Substitutions in a minibinder against non-histone chromosomal protein 6

The starting design is an 81-residue minibinder that lays its first and third helices against a mostly helical site on fungal non-histone chromosomal protein 6. The structures and binding effects described here are all computed, not measured, and may be mistaken.

Target sequence: MPKAATKSKSGKGAKGGRKKDPNAPKRGLSAYMFFANEQRDNVREENPGISFGQVGKILGERWKALTDKQRAPYEAKAAADKKRYEDEKQAYNAQADGDDDSSS

Starting design: QYFKFSDSEKEEFLSDFREFLNVMYEANGVGKSEKAFKRFIERSEKEVKKLIEKISSRKEVEDEMWDLLMERFADFAEEEQ

Here is the predicted structure of the unmutated complex.
């Protein structure tokens, strides 16, 4: 009968108690975000004195104007970055303290 | 004002930051609720206010806002709700 008491303790450990781990993997960027990073300086050079919000609007309009072929490289970068994140998250979780939710 | 922006200038930075976040939200098709996005905006604005208080160059504020927007939006887009 000692089984009920032990289960309530095993979940306390490092779960969710340590946010902002600097070693935690960074999330992946979207296709639009890769595009925006690449094109920001061009928009600012073409439009001296442009506001931060106006840069965003222009980048959004340019993104919508791209053909599917023109968007494909950014979509590939986003997919690769998502894979990178998932691999790093799996490795990070394997190194995390696991005695709380698994007996490993 | 050479080391501090006026209240009006601060509001312009915040308004521009929110506007860009809205564009990002619409453009990326994230699967987050408007409520979650509102909370994200509010938290990110607190960080922008700190940038505005310590930086006296408009260009530097905007560069730091860009870096902040990219990092925080990537986190938001992949967060669980």

From the first helix, binder D16, F20 and V23 cover target F52, G53, G56 and K57, while M24, A27 and N28 meet target Y32. From the third, binder W66 lies among target A36, N37, R40, F52 and L59, D63 pairs with target R40 and R44, and M70 and F73 rest on target M33. Each candidate carries substitutions in the binder and is compared with the parent, the best design so far.

The first candidate is N28Y/D75P. Binder N28 hydrogen-bonds to target S30 and rests on Y32, while D75 grazes target R27. Computationally, this candidate binds less well than the parent. The tyrosine keeps the asparagine's contacts and the proline settles against target R27, so lost contacts are not the explanation. Proline, which lacks a backbone amide hydrogen, may strain the third helix, though either substitution could be responsible.

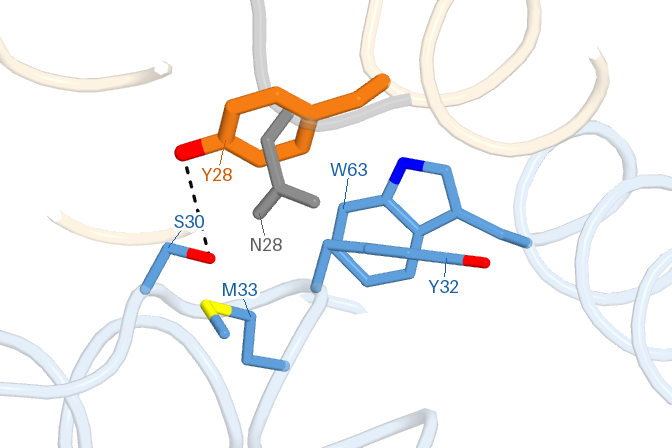
N28Y beside target S30, Y32 and M33, with the old side chain in gray, the new one in orange and target residues in blue. Throughout, dashed lines are the polar contacts of just the one model drawn; the text goes by what most predictions agree on, which may be fewer bonds.

In F17Y/E62V/M70I, binder F17 only brushes target F52, E62 touches F52 and has a backbone hydrogen bond with target R40, and M70 lies on target M33. Were the binder to take on these substitutions, the predicted result would be a loss of binding. Y17 and V62 both contact target F52, but the bond to R40 disappears and I70 meets target L29 instead of M33. Those losses may outweigh the added packing.

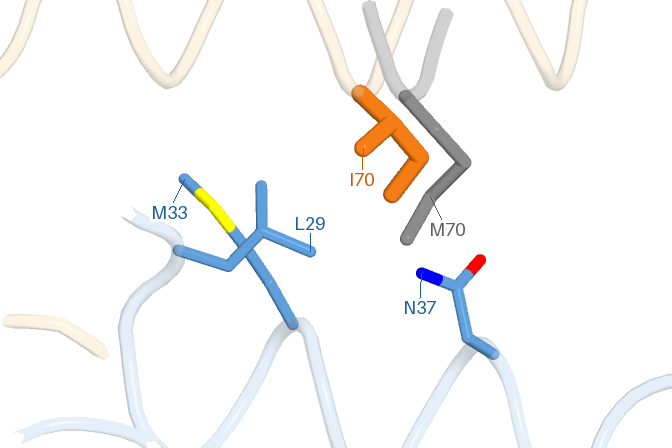
M70I near target L29, M33 and N37.

S8A/E79M changes binder S8, which has no lasting target contact, and E79, a loop residue that skims target R27. For this pair, the model expects binding to hold. Neither new side chain engages the target. A salt bridge between binder E19 and target K57 also vanishes, suggesting that it contributes little. The parent stays.

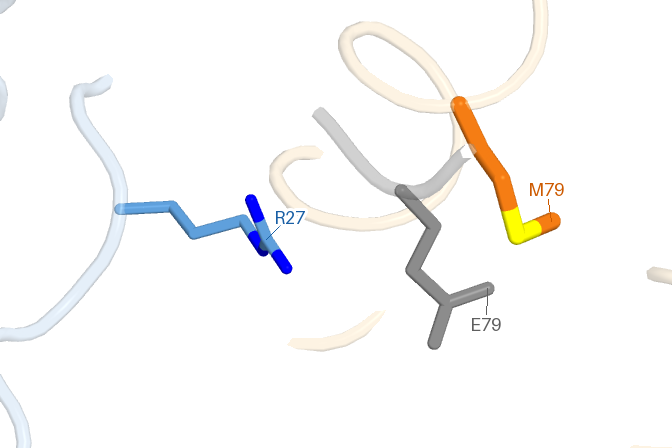
E79M near target R27.

M24V/K59Q alters binder M24, which sits on target Y32 and M33, and K59, whose positive charge lies near target R44. Following these substitutions, the target is predicted to be bound about as well as by the parent. The shorter valine keeps only Y32, the glutamine removes the like charge, and binder A74 now meets target R27. Gains and losses may cancel, and neither substitution is kept.

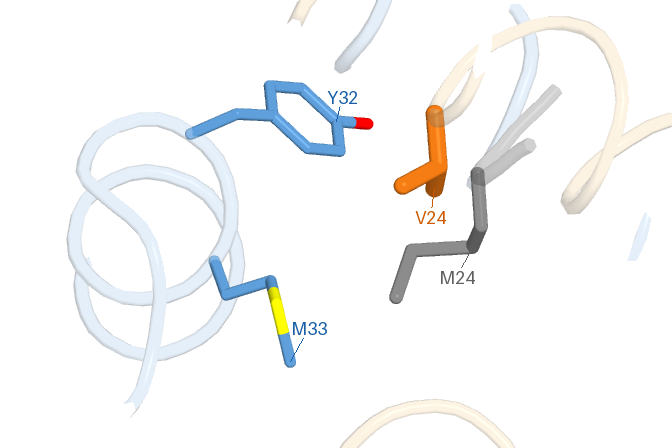
M24V beside target Y32 and M33.

K59R/A77M again changes the binder lysine near target R44, along with A77, which makes no steady contact. Probably, by the model's estimate, this leaves the binder holding the target more tightly, and it becomes the parent. The contacts do not explain why: R59 still places like charge near target R44, and M77 finds no partner. Binder A74 meets target R27, but it did so in the previous candidate without a net gain.

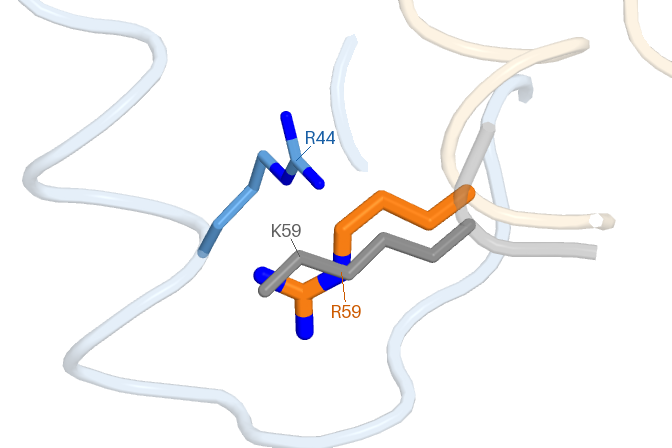
K59R next to target R44.

In D63P/E71R/D75S, binder D63 forms salt bridges with target R40 and R44, E71 forms one with target K26, and D75 grazes target R27. Computationally, this candidate binds far less well than the parent, and the model cannot place it reliably. Stripping acids from a binder that faces basic residues is a likely cause, as is putting proline inside a helix.

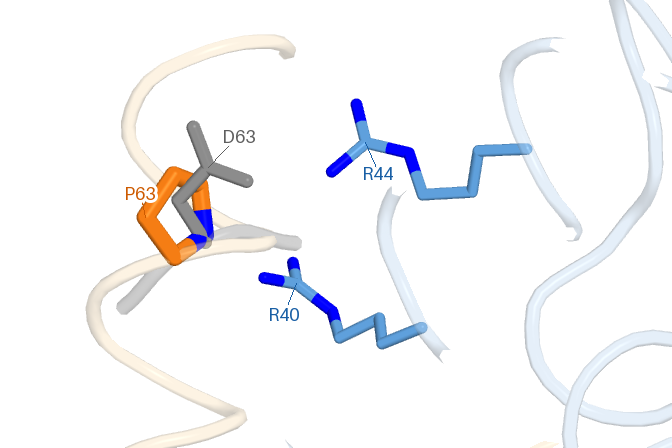
D63P with target R40 and R44.

M65E/W66E replaces binder M65, which lies on target F52, and W66, which contacts target A36, R40, F52 and L59 and hydrogen-bonds to N37. Were the binder to adopt both, the expected result would be a large loss of binding. No dependable binding arrangement emerges. Although the target is rich in positive charge, this patch is largely nonpolar, and burying carboxylates there probably costs too much.

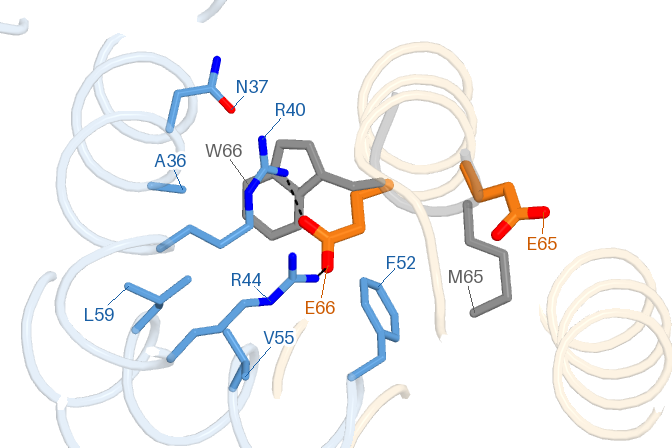
W66E and M65E among target A36, N37, R40, F52 and L59.

W66F/E79L changes the same tryptophan, along with binder E79, which in this parent pairs with target K19. For these substitutions, the model expects binding to hold, so the parent remains. F66 contacts target N37, R40 and F52 but loses the hydrogen bond and the contacts with A36 and L59, while L79 merely brushes target R27. A smaller aromatic ring appears adequate here.

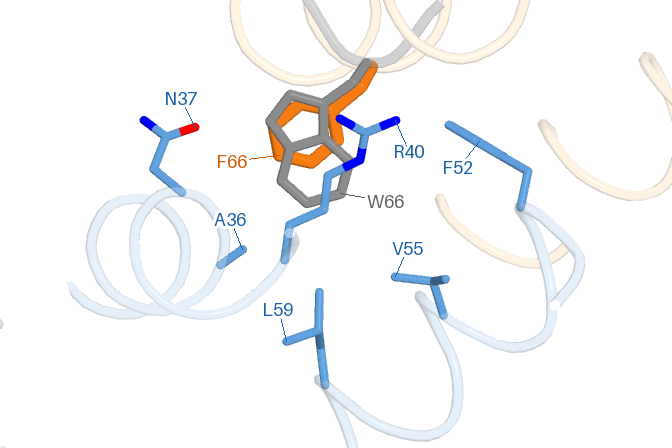
W66F among target A36, N37, R40, F52 and L59.

E62V/D63G changes binder E62, with its backbone hydrogen bond to target R40, and D63, the partner of target R40 and R44. Following this pair, the target is predicted to be bound far worse than by the parent. V62 still touches target F52, but the hydrogen bond and salt bridges are gone. The arginines probably need acidic partners, and glycine may also loosen the helix.

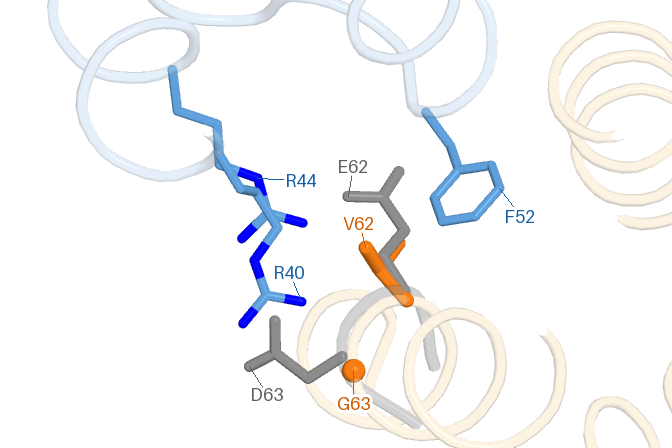
E62V and D63G facing target R40, R44 and F52.

E19T/W66F/D75E combines changes at binder E19, now without a steady contact, W66, in its niche beside target F52, and D75, at the edge of target R27. Probably, on the computed evidence, this leaves the binder gripping the target more tightly, and all three pass into the new parent. T19 lies against target G53 and K57, and binder V23 also meets K57. F66 contacts target A36, N37, R40 and F52, while the longer E75 rests on target R27 and pairs with target K20. The added packing may help, but no single substitution can be credited.

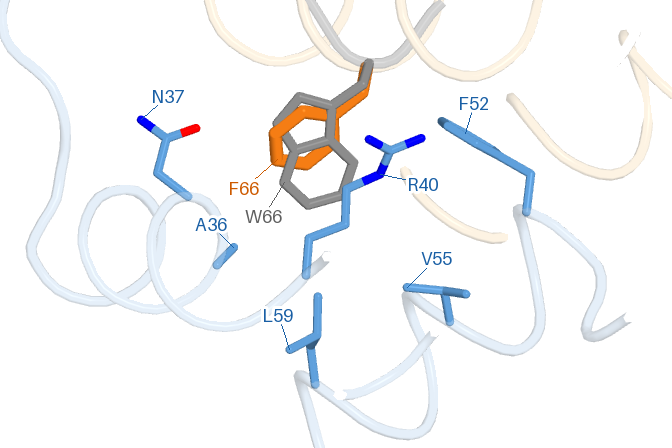
W66F with target A36, N37, R40, F52 and L59.

In D16L/F20R, binder D16 covers target F52 and G53, and F20 covers target F52 and G56. Computationally, this candidate binds much more weakly than the parent, with no trustworthy placement. Target glycines leave a flat surface that suits an aromatic ring, so arginine probably brings charge where packing is needed. Losing the aspartate may contribute too.

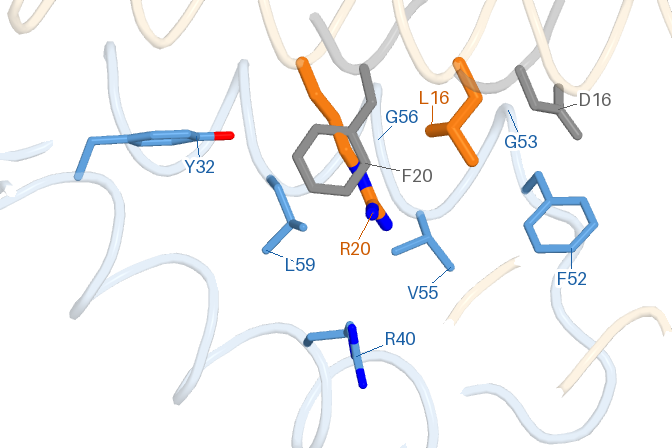
F20R and D16L near target F52, G53, G56 and L59.

R59G/D63G removes the side chains of binder R59, near target R44, and D63, paired with target R40 and R44. Were the binder to take on both, the modelled result would be a steep loss of binding. Neither glycine holds a contact, and binder E62 and V23 lose their links to target R40 and K57 respectively. Relief from like charge seems unable to offset the missing salt bridges and a more flexible helix.

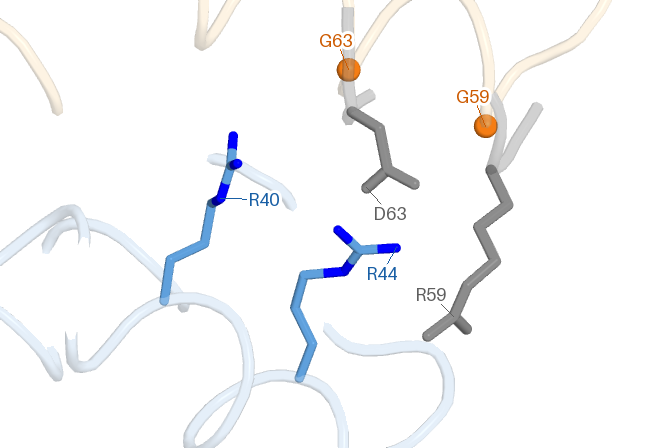
D63G and R59G opposite target R40 and R44.

E75D/E78A changes binder E75 and E78, both resting on target R27, with E75 also paired to target K20. For this candidate, the model expects binding to hold, and the parent is retained. D75 loses the salt bridge and only skims R27, while A78 still lies against it. These outlying charges seem to matter little.

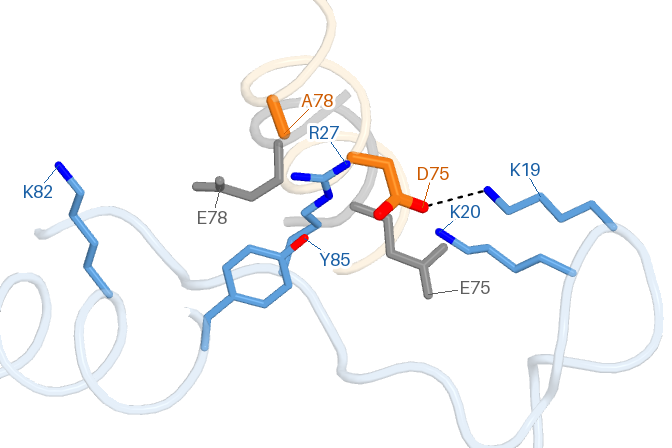
E78A and E75D near target K19, K20 and R27.

D7E/L21A changes two residues in the binder's first helix, neither in steady contact with the target. Following these substitutions, the target is predicted to be bound better than by the parent, and both are carried forward. The new residues also make no steady contact, but binder M70 gains target L29 while L69 eases away from target F52. A subtle shift in the helices is possible, though the contacts give no clear reason.

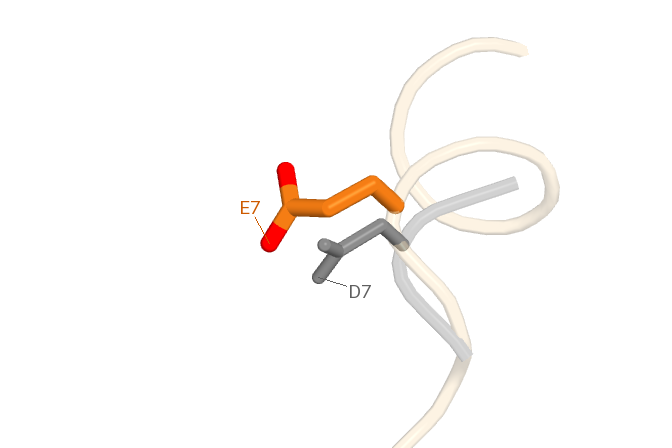
D7E, with no target residue close enough to be drawn.

In D16N/F73A, binder D16 covers target F52 and G53 and now hydrogen-bonds to the G53 backbone, while F73 lies on target M33. Probably, the model suggests, this leaves the binder attached less tightly. N16 preserves the aspartate's contacts, whereas A73 hardly reaches M33 and binder M70 loses target L29. That points toward lost nonpolar packing, although the missing charge at position 16 could also matter.

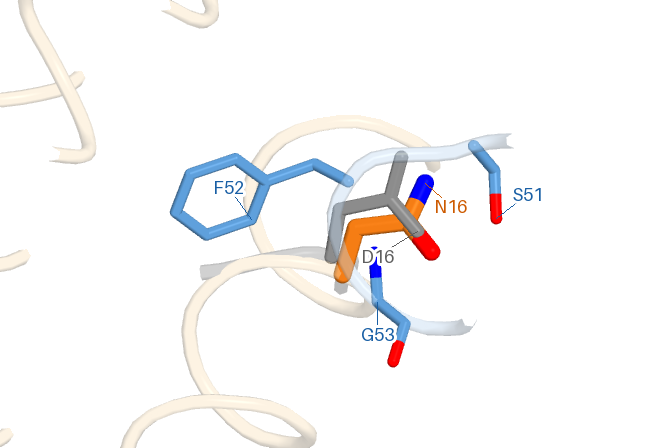
D16N beside target S51, F52 and G53.

D16R/E75I replaces the same aspartate at target G53, together with binder E75, which now only grazes target R27. Computationally, this candidate binds far worse than the parent and cannot be positioned with confidence. A long, positive side chain probably fits poorly where a short one accepted a backbone hydrogen bond, and both substitutions make the binder less complementary to a basic target.

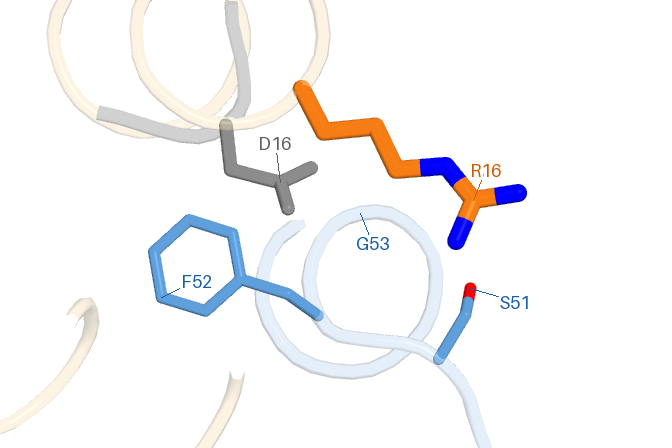
D16R beside target S51, F52 and G53.

In L69Y/E79D, binder L69 lightly touches target F52, and E79 has no lasting contact. Were the binder to adopt this pair, the predicted result would be a large loss of binding. Y69 finds no partner and D79 only brushes target R27. Elsewhere, binder N28 gains target Y32, but D16 loses its hydrogen bond, M24 loses target M33, and M70 loses target L29. Such scattered changes suggest that the bulky tyrosine disturbs how the helices sit.

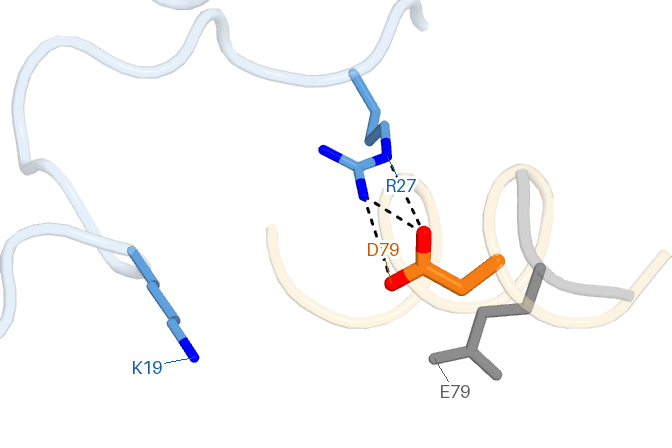
E79D near target K19 and R27.

D63W/F66W changes binder D63, paired with target R40 and R44, and F66, set among target A36, N37, R40 and F52. For these substitutions, the model expects binding to fall sharply. W66 recovers its earlier contacts, but the tryptophan at binder position 63 makes none steadily, and binder E62 loses its bond to target R40. Since earlier parents accommodated W66, losing the aspartate is the likelier cause.

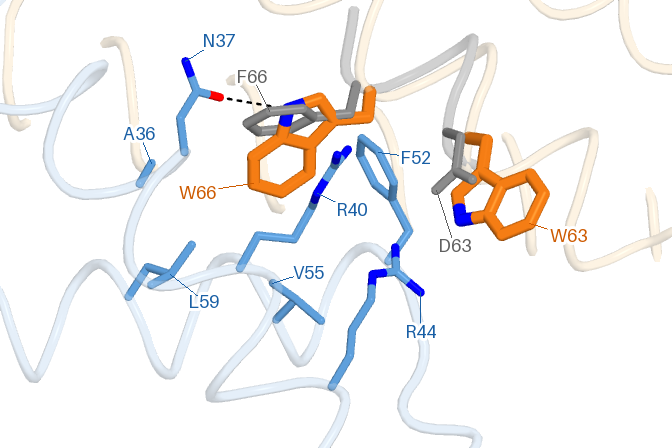
F66W and D63W with target N37, R40, R44 and F52.

The best design overall carries D7E/E19T/L21A/K59R/W66F/D75E/A77M. It is predicted to bind far better than the starting design, and its interface is modelled with confidence.

Final design: QYFKFSESEKEEFLSDFRTFANVMYEANGVGKSEKAFKRFIERSEKEVKKLIEKISSRREVEDEMFDLLMERFAEFMEEEQ

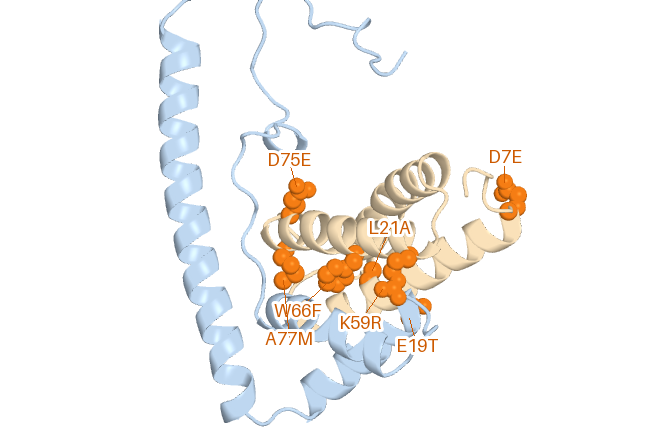
The whole final complex, with the target in pale blue, the binder in pale orange and side chains that differ from the start as orange spheres.

For this target, the predictions favor nonpolar cover around its F52, flanked by acidic residues. Binder position 20 suits phenylalanine, and position 66 accepts phenylalanine or tryptophan. Binder M65 adds cover on target F52, while M70 and F73 cover target M33. Aspartate is favored at binder position 63, facing target R40 and R44: every candidate replacing it fares far worse in the model, though always alongside other substitutions. A short acid at binder position 16 suits the backbone of target G53, and E62 is worth retaining near target R40. Threonine at binder position 19 and arginine at 59 belong to improved candidates, without being tested alone, and the binder's outlying positions 75, 78 and 79 appear more forgiving. The predictions argue against charge on the nonpolar patch, extra bulk at binder positions 16 and 69, and proline or glycine in the binder's third helix.